# Substitutions in a minibinder against a phosphotransferase EIIA protein

The target is phosphoenolpyruvate-dependent sugar phosphotransferase system, EIIA 2, from Fannyhessea vaginae.

Target sequence: MIMIREMIHQDIIFPEREVKNQGEFFHFVSRDLYEKGYVHPSFEKAITTREKKYPTGLQLDNITIAIPHTDCEHIIQAFLCVNRIITPASSPITFMQMGTDDVKVFPEYVLVLGITQPKEQVTLLSEIMELFSQETFVQKLRCATTTSDIYSAFIEGGGK

Starting binder sequence: DFLRLLLRAFLNIHRDILGEYYEEMIKYFDKGYLDKFDTSGMDEEQKEVFEEIIKELKRLKNQ

The predicted pose of the binder on its target:
Amino acid sequence: MIMIREMIHQDIIFPEREVKNQGEFFHFVSRDLYEKGYVHPSFEKAITTREKKYPTGLQLDNITIAIPHTDCEHIIQAFLCVNRIITPASSPITFMQMGTDDVKVFPEYVLVLGITQPKEQVTLLSEIMELFSQETFVQKLRCATTTSDIYSAFIEGGGK
Amino acid sequence: DFLRLLLRAFLNIHRDILGEYYEEMIKYFDKGYLDKFDTSGMDEEQKEVFEEIIKELKRLKNQ
Repeated sequence: MIMIREMIHQDIIFPEREVKNQGEFFHFVSRDLYEKGYVHPSFEKAITTREKKYPTGLQLDNITIAIPHTDCEHIIQAFLCVNRIITPASSPITFMQMGTDDVKVFPEYVLVLGITQPKEQVTLLSEIMELFSQETFVQKLRCATTTSDIYSAFIEGGGK
Repeated sequence: DFLRLLLRAFLNIHRDILGEYYEEMIKYFDKGYLDKFDTSGMDEEQKEVFEEIIKELKRLKNQ
């Protein structure tokens, strides 16, 4: 998991992201990323607009995730920002399934991607999808309670 | 199928580069011919991303 090791940063892992909806998620995460020097002020509008146009929800065998991202021009430095979503069961955060505009999915984790070199995005996505296909990795994430737990899970993977 | 979902994800995150080829690439994948996809109409950036996608799909298929 070479790209993940280079891009994951503990200061942008959020084990308890409490949000009411997608718009609030993008507002809070964009503010955090901007304040920490990862993105330009244009990021929030860009990623919000792109998610509406090209949804990133992924209903995998073991877990549902989303991988929102935007164009490189909005990114100061590359990152993988990991968010475990906390919502009331009666009002889950909603994304649309990738490749559709009408299939709702409810991600447990939302992975915001900051890419500065577009061709490296293929390797990063491949690594992410490989990890989340592993039941042991997903169980590590579900048992995680801290930033350090989540960080260690991504660094170690389920690949043992 | 994991590899098909992965291909859809690759194409979605590169929609601004390969979006015009999205549906046909899925079709070729479903028929088992994606590695024979005609790239002669692609520009240099499109070819680079396409080749990286094929490389990763082949790597994971062999695991």

All structures and outcomes here are computed predictions rather than measurements, and real binding may differ.

1. Problem: Rate His14→Thr, in the binder's first helix, as positive, negative or null for predicted affinity. Solution: Positive, most likely. Histidine hydrogen-bonds to the backbone of target Pro118 and touches target Val122, whereas threonine rests against target Gln121. Binder Ile17 and Val49 now reach target Pro118, and binder Arg15 hydrogen-bonds to target Tyr54, so the smaller side chain may let its neighbours settle closer. This variant becomes the template, the design on which further substitutions are made.

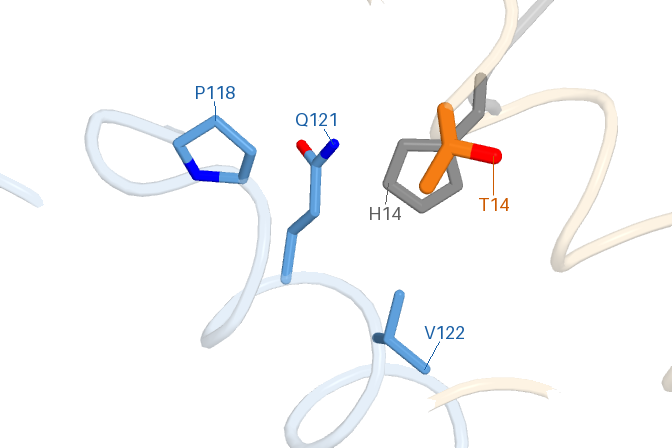
His14→Thr beside target Pro118, Gln121 and Val122, with the old side chain gray, the new one orange and target residues blue. The close-ups each come from a single predicted structure, whose polar contacts are dashed; the text goes by what most predictions agree on, which may be fewer bonds.

2. Problem: Is the Phe2→Trp variant predicted to hold onto the target as well as the template does? Solution: No, it holds on less well. At the start of the binder's first helix, phenylalanine lies against target Met129 and Ser133. Tryptophan keeps only the methionine contact, suggesting that its larger ring fits this spot less neatly.

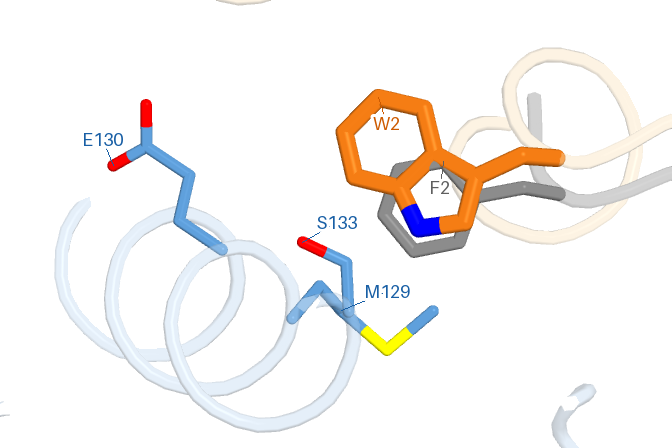
Phe2→Trp beside target Met129, Glu130 and Ser133.

3. Problem: Would Phe10→Lys make the binder's modelled binding worse or better? Solution: Far worse. Midway along the first helix, phenylalanine covers target Val122, Leu125 and Ser126. Lysine still touches the first two and hydrogen-bonds to the serine, but binder Val49, Glu52 and Ile53 each lose a contact. Placing a charge against this greasy patch probably costs more than the new bond repays.

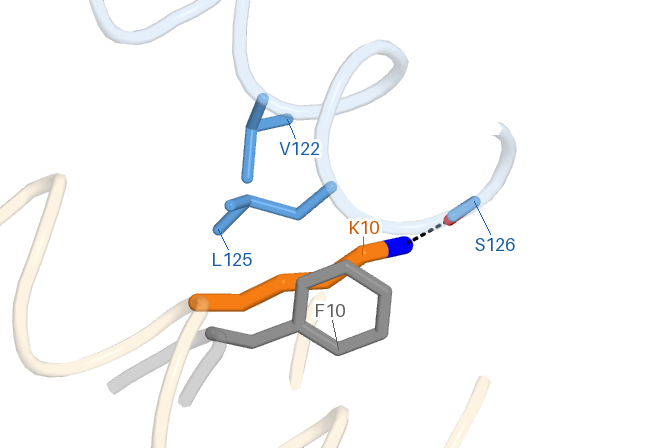
Phe10→Lys beside target Val122, Leu125 and Ser126.

4. Problem: Rate Arg59→Ser, in the binder's second helix, as positive, negative or null for predicted affinity. Solution: Strongly negative, most likely. Arginine forms a salt bridge with target Glu130 and a hydrogen bond with target Ser126. Serine, short and uncharged, makes no lasting contact. Binder Leu60 and Gln63 also let go of target Glu130, so arginine may anchor this whole end of the binder.

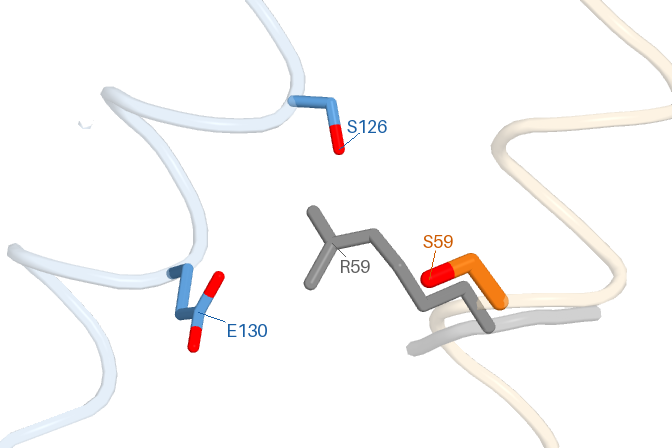
Arg59→Ser beside target Ser126 and Glu130.

5. Problem: In the prediction, does the Phe2→Ile variant still grip the target as well as before? Solution: No, its grip is weaker. The ring's contacts with target Met129 and Ser133 disappear, and isoleucine finds no stable partner. Although hydrophobic, it probably lacks phenylalanine's reach and flat face.

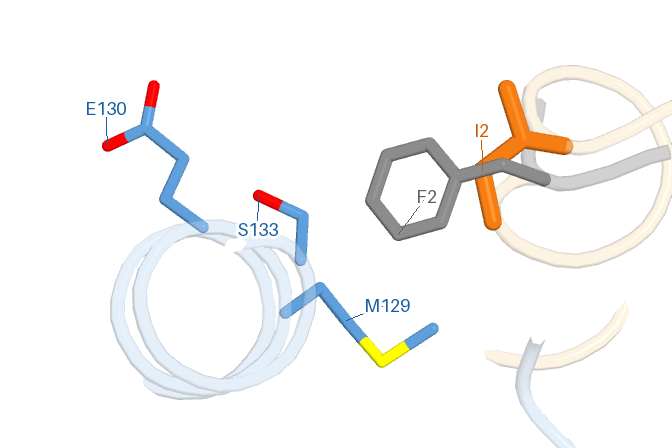
Phe2→Ile beside target Met129, Glu130 and Ser133.

6. Problem: Would Phe10→Tyr be expected to make this binder worse or better at binding? Solution: Worse. Tyrosine preserves the packing against target Val122, Leu125 and Ser126 and adds a hydrogen bond to that serine. However, binder Arg59 loses its own bond to the same serine. The added hydroxyl may compete with the arginine while bringing polarity to a largely nonpolar site.

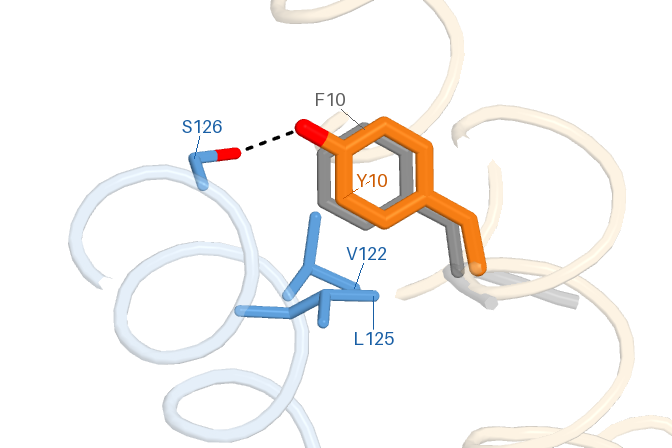
Phe10→Tyr beside target Val122, Leu125 and Ser126.

7. Problem: Rate Arg59→Met as positive, negative or null for the binder's computed affinity. Solution: Strongly negative, most likely. Methionine replaces neither the salt bridge to target Glu130 nor the hydrogen bond to target Ser126, and binder Leu60 and Gln63 again lose hold of the glutamate. A long side chain without a charged, hydrogen-bonding tip seems insufficient.

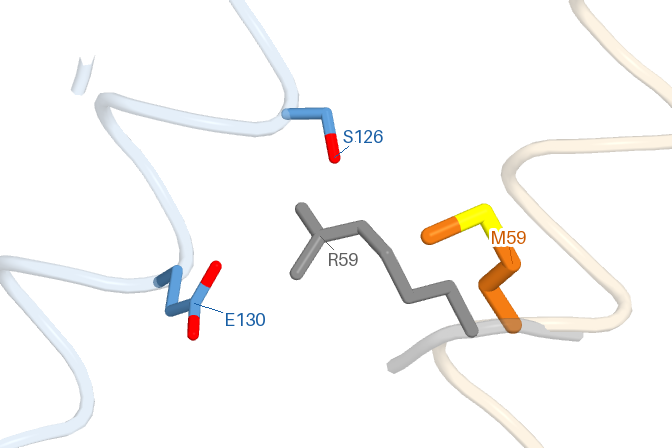
Arg59→Met beside target Ser126 and Glu130.

8. Problem: Is the Arg59→His variant expected to hold the target as well as the template does? Solution: No, it holds on less well. Arginine's bonds to target Ser126 and Glu130 give way to a glancing contact with the glutamate. Binder Leu60 and Gln63 keep their contacts, which may explain why histidine costs less than serine or methionine.

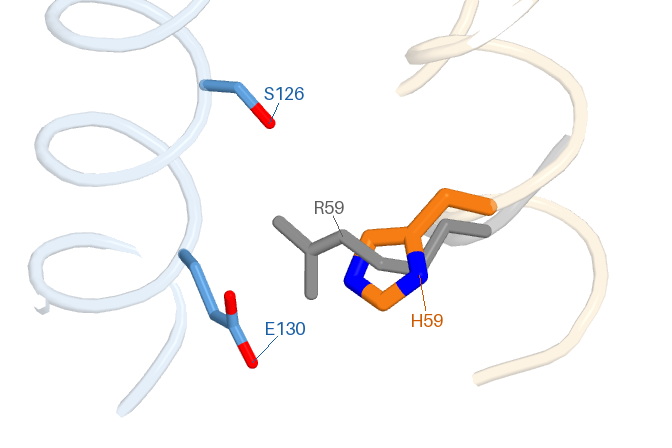
Arg59→His beside target Ser126 and Glu130.

9. Problem: Would Glu56→Leu, in the binder's second helix, make predicted binding worse or better? Solution: Worse. Leucine sits against target Val122 and Ser126 as glutamate does, but cannot hydrogen-bond to the serine. Hydrogen bonds from binder Glu52 to target Thr123 and from binder Gln63 to target Glu130 also vanish. Glutamate appears to support a polar network that packing alone cannot replace.

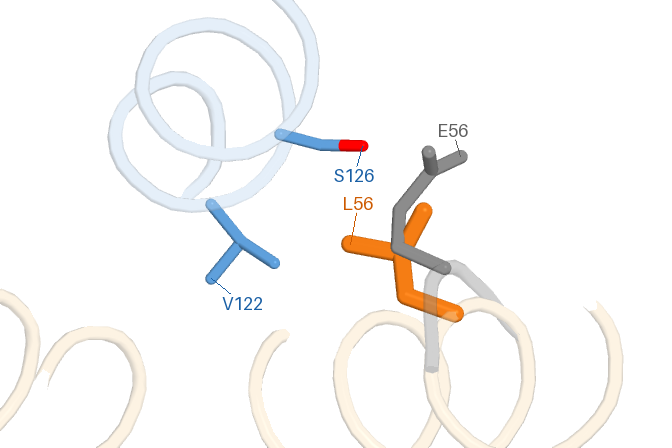
Glu56→Leu beside target Val122 and Ser126.

10. Problem: Rate Ile13→Val, in the binder's first helix, as positive, negative or null for modelled affinity. Solution: Positive, most likely. Valine, one carbon smaller, stays against target His69, Gln121 and Leu125. It gives up a contact with target Ile115 and a backbone hydrogen bond to target Gln121, while binder Arg15 loses its bond to target Tyr54. These losses do not explain the gain. Val13 joins Thr14 in the template.

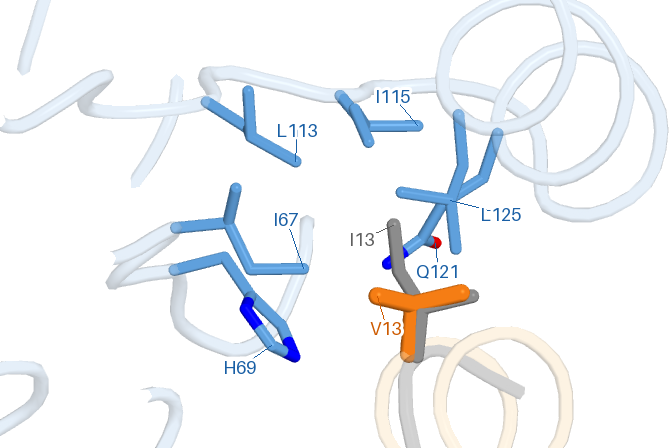
Ile13→Val beside target His69, Ile115, Gln121 and Leu125.

11. Problem: Does the Glu45→His variant, as modelled, still hold onto the target as well as before? Solution: No, it holds on far less well. Glutamate, in the binder's second helix, only grazes target Pro118, and histidine makes no persistent contact. Binder Leu5 and Arg15 even gain interactions, so the contacts leave this large drop unexplained.

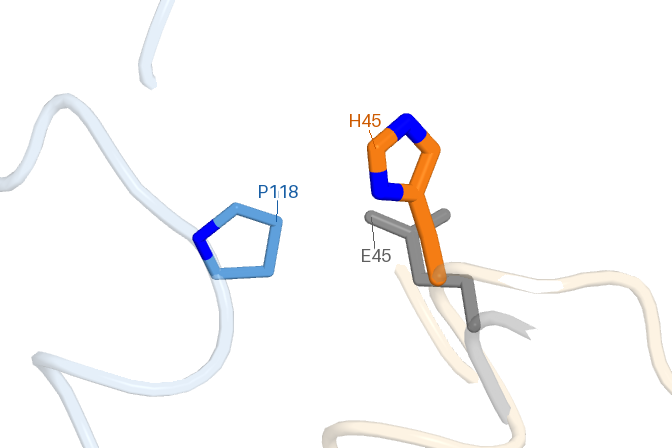
Glu45→His beside target Pro118.

12. Problem: Would Asn12→Thr, in the binder's first helix, make computed binding worse or better? Solution: Far worse. Asparagine hydrogen-bonds to target His69 and to the backbone of target Pro55, both in loops. Threonine loses these bonds, keeping the packing against target Met98 and a bond from its own backbone to target Arg50. Its short hydroxyl-bearing side chain probably cannot stand in for an amide that bridges two partners.

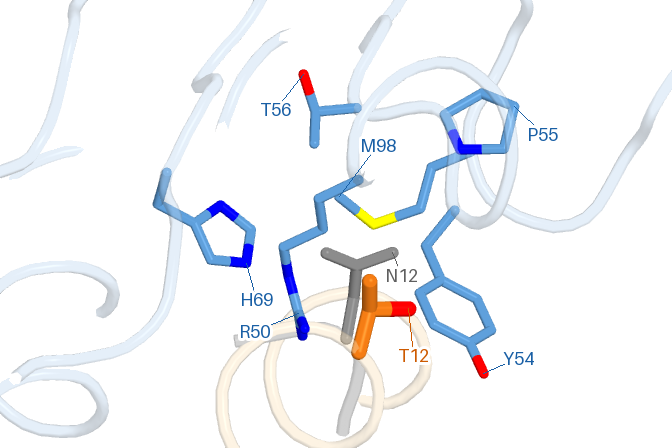
Asn12→Thr beside target Arg50, Pro55, His69 and Met98.

13. Problem: Rate Phe2→Leu as positive, negative or null for the binder's expected affinity. Solution: Strongly negative, most likely. Leucine leaves target Met129 and Ser133 and merely brushes target Leu60. Together with tryptophan and isoleucine, this suggests that the site depends on phenylalanine's particular shape as well as its hydrophobicity.

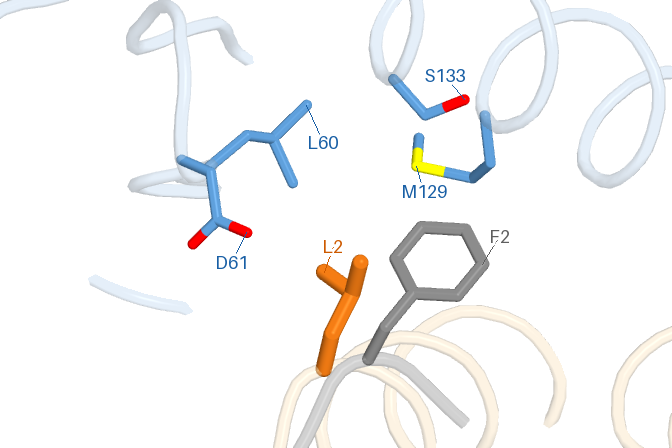
Phe2→Leu beside target Leu60, Met129 and Ser133.

14. Problem: Is the Asn12→Ala variant predicted to grip the target as well as the template does? Solution: No, its grip is much weaker. Alanine retains the backbone bond to target Arg50 and the contact with target Met98, but its methyl group cannot hydrogen-bond to target Pro55 or His69. Threonine loses the same bonds, which again points to the amide.

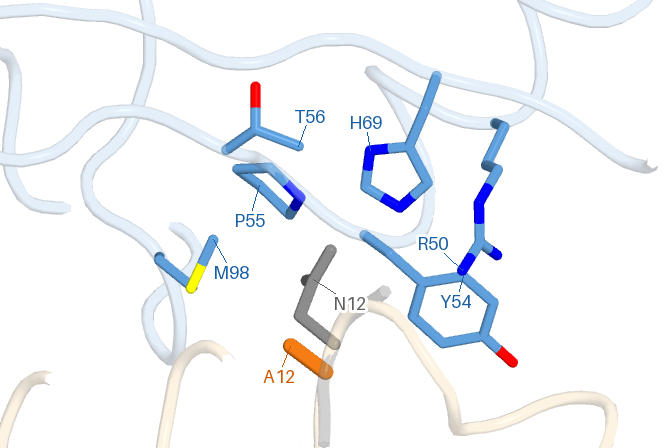
Asn12→Ala beside target Arg50, Pro55, His69 and Met98.

15. Problem: With Val13 now in the template, would Phe2→Ile make predicted binding worse or better? Solution: Far worse. Isoleucine again fails to take over the ring's contacts with target Met129 and Ser133. Binder Arg15, Val49 and Glu56 pick up contacts elsewhere, but these apparently do not compensate.

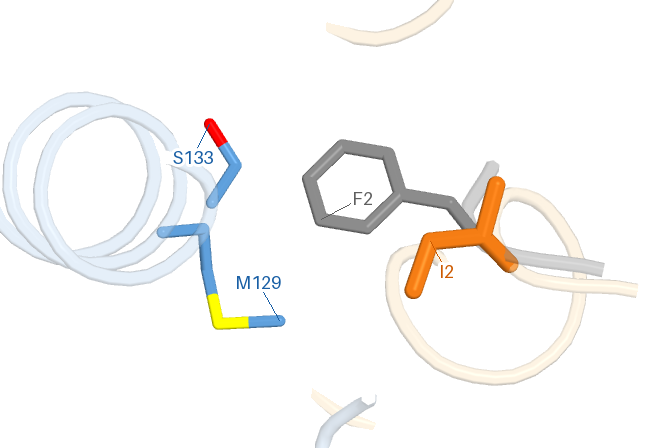
Phe2→Ile beside target Met129 and Ser133.

16. Problem: Rate Phe10→Leu as positive, negative or null for the binder's predicted affinity. Solution: Positive, most likely. Leucine keeps the nonpolar contacts with target Val122 and Leu125 and drops the one with target Ser126. Unlike lysine and tyrosine it adds no polar group, and it may fit the patch more comfortably than a ring. The contacts explain this only partly, since binder Asn12 loses its hydrogen bonds to target Arg50 and Pro55, and binder Ala9 leaves target Leu125. Leu10 enters the template.

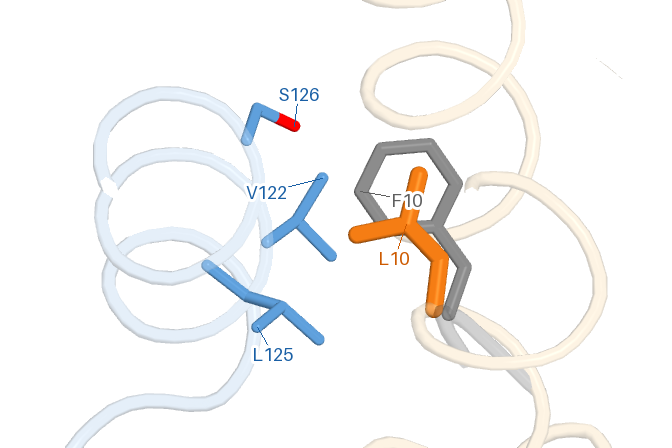
Phe10→Leu beside target Val122, Leu125 and Ser126.

17. Problem: Is the Arg8→Met variant expected to hold onto the target as well as before? Solution: Yes, about as well. In the binder's first helix, arginine only skims target Met98 and Gly99, whereas methionine settles against target Met98. Binder Ala9 regains target Leu125 and binder Asn12 its bond to target Pro55, but binder Leu5 loses target Met129. The changes may roughly cancel, and the template keeps Arg8.

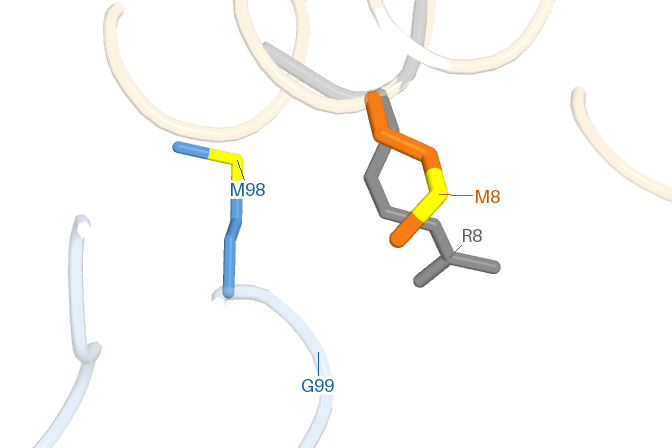
Arg8→Met beside target Met98 and Gly99.

The best design overall carries His14→Thr, Ile13→Val and Phe10→Leu. It is predicted to bind far better than the starting design, and its interface is modelled with confidence.

Final binder sequence: DFLRLLLRALLNVTRDILGEYYEEMIKYFDKGYLDKFDTSGMDEEQKEVFEEIIKELKRLKNQ

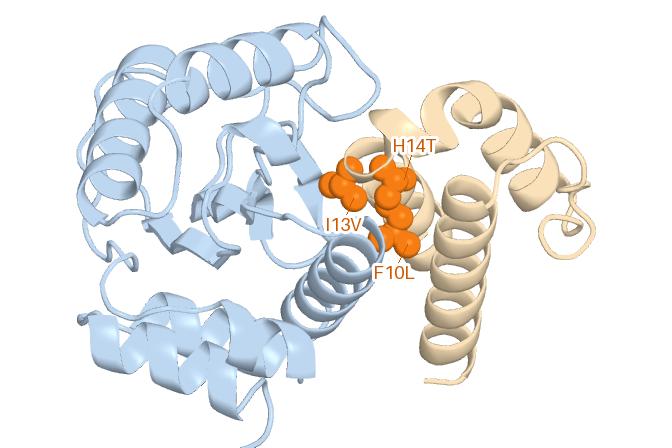
The final complex, with the target pale blue, the binder pale orange and the substituted binder side chains Leu10, Val13 and Thr14 as orange spheres.

The predictions favor a binder whose first helix lays nonpolar side chains along target Val122, Leu125 and Met129. At binder position 2 they prefer phenylalanine to tryptophan, isoleucine or leucine. Further along they favor modest size: leucine at 10, valine at 13 and the small polar threonine at 14. Binder position 12, facing the target's loops, does best with asparagine, although its hydrogen bonds vary between models and are not evident in the final one.

On the binder's second helix, the predictions favor polar partners for target Ser126 and Glu130: glutamate at 56 and, especially, arginine at 59 with its salt bridge. They also favor keeping binder Glu45, for reasons the contacts do not reveal. They argue against removing these polar groups, and against putting a charge or hydroxyl at binder position 10, even when it adds a hydrogen bond.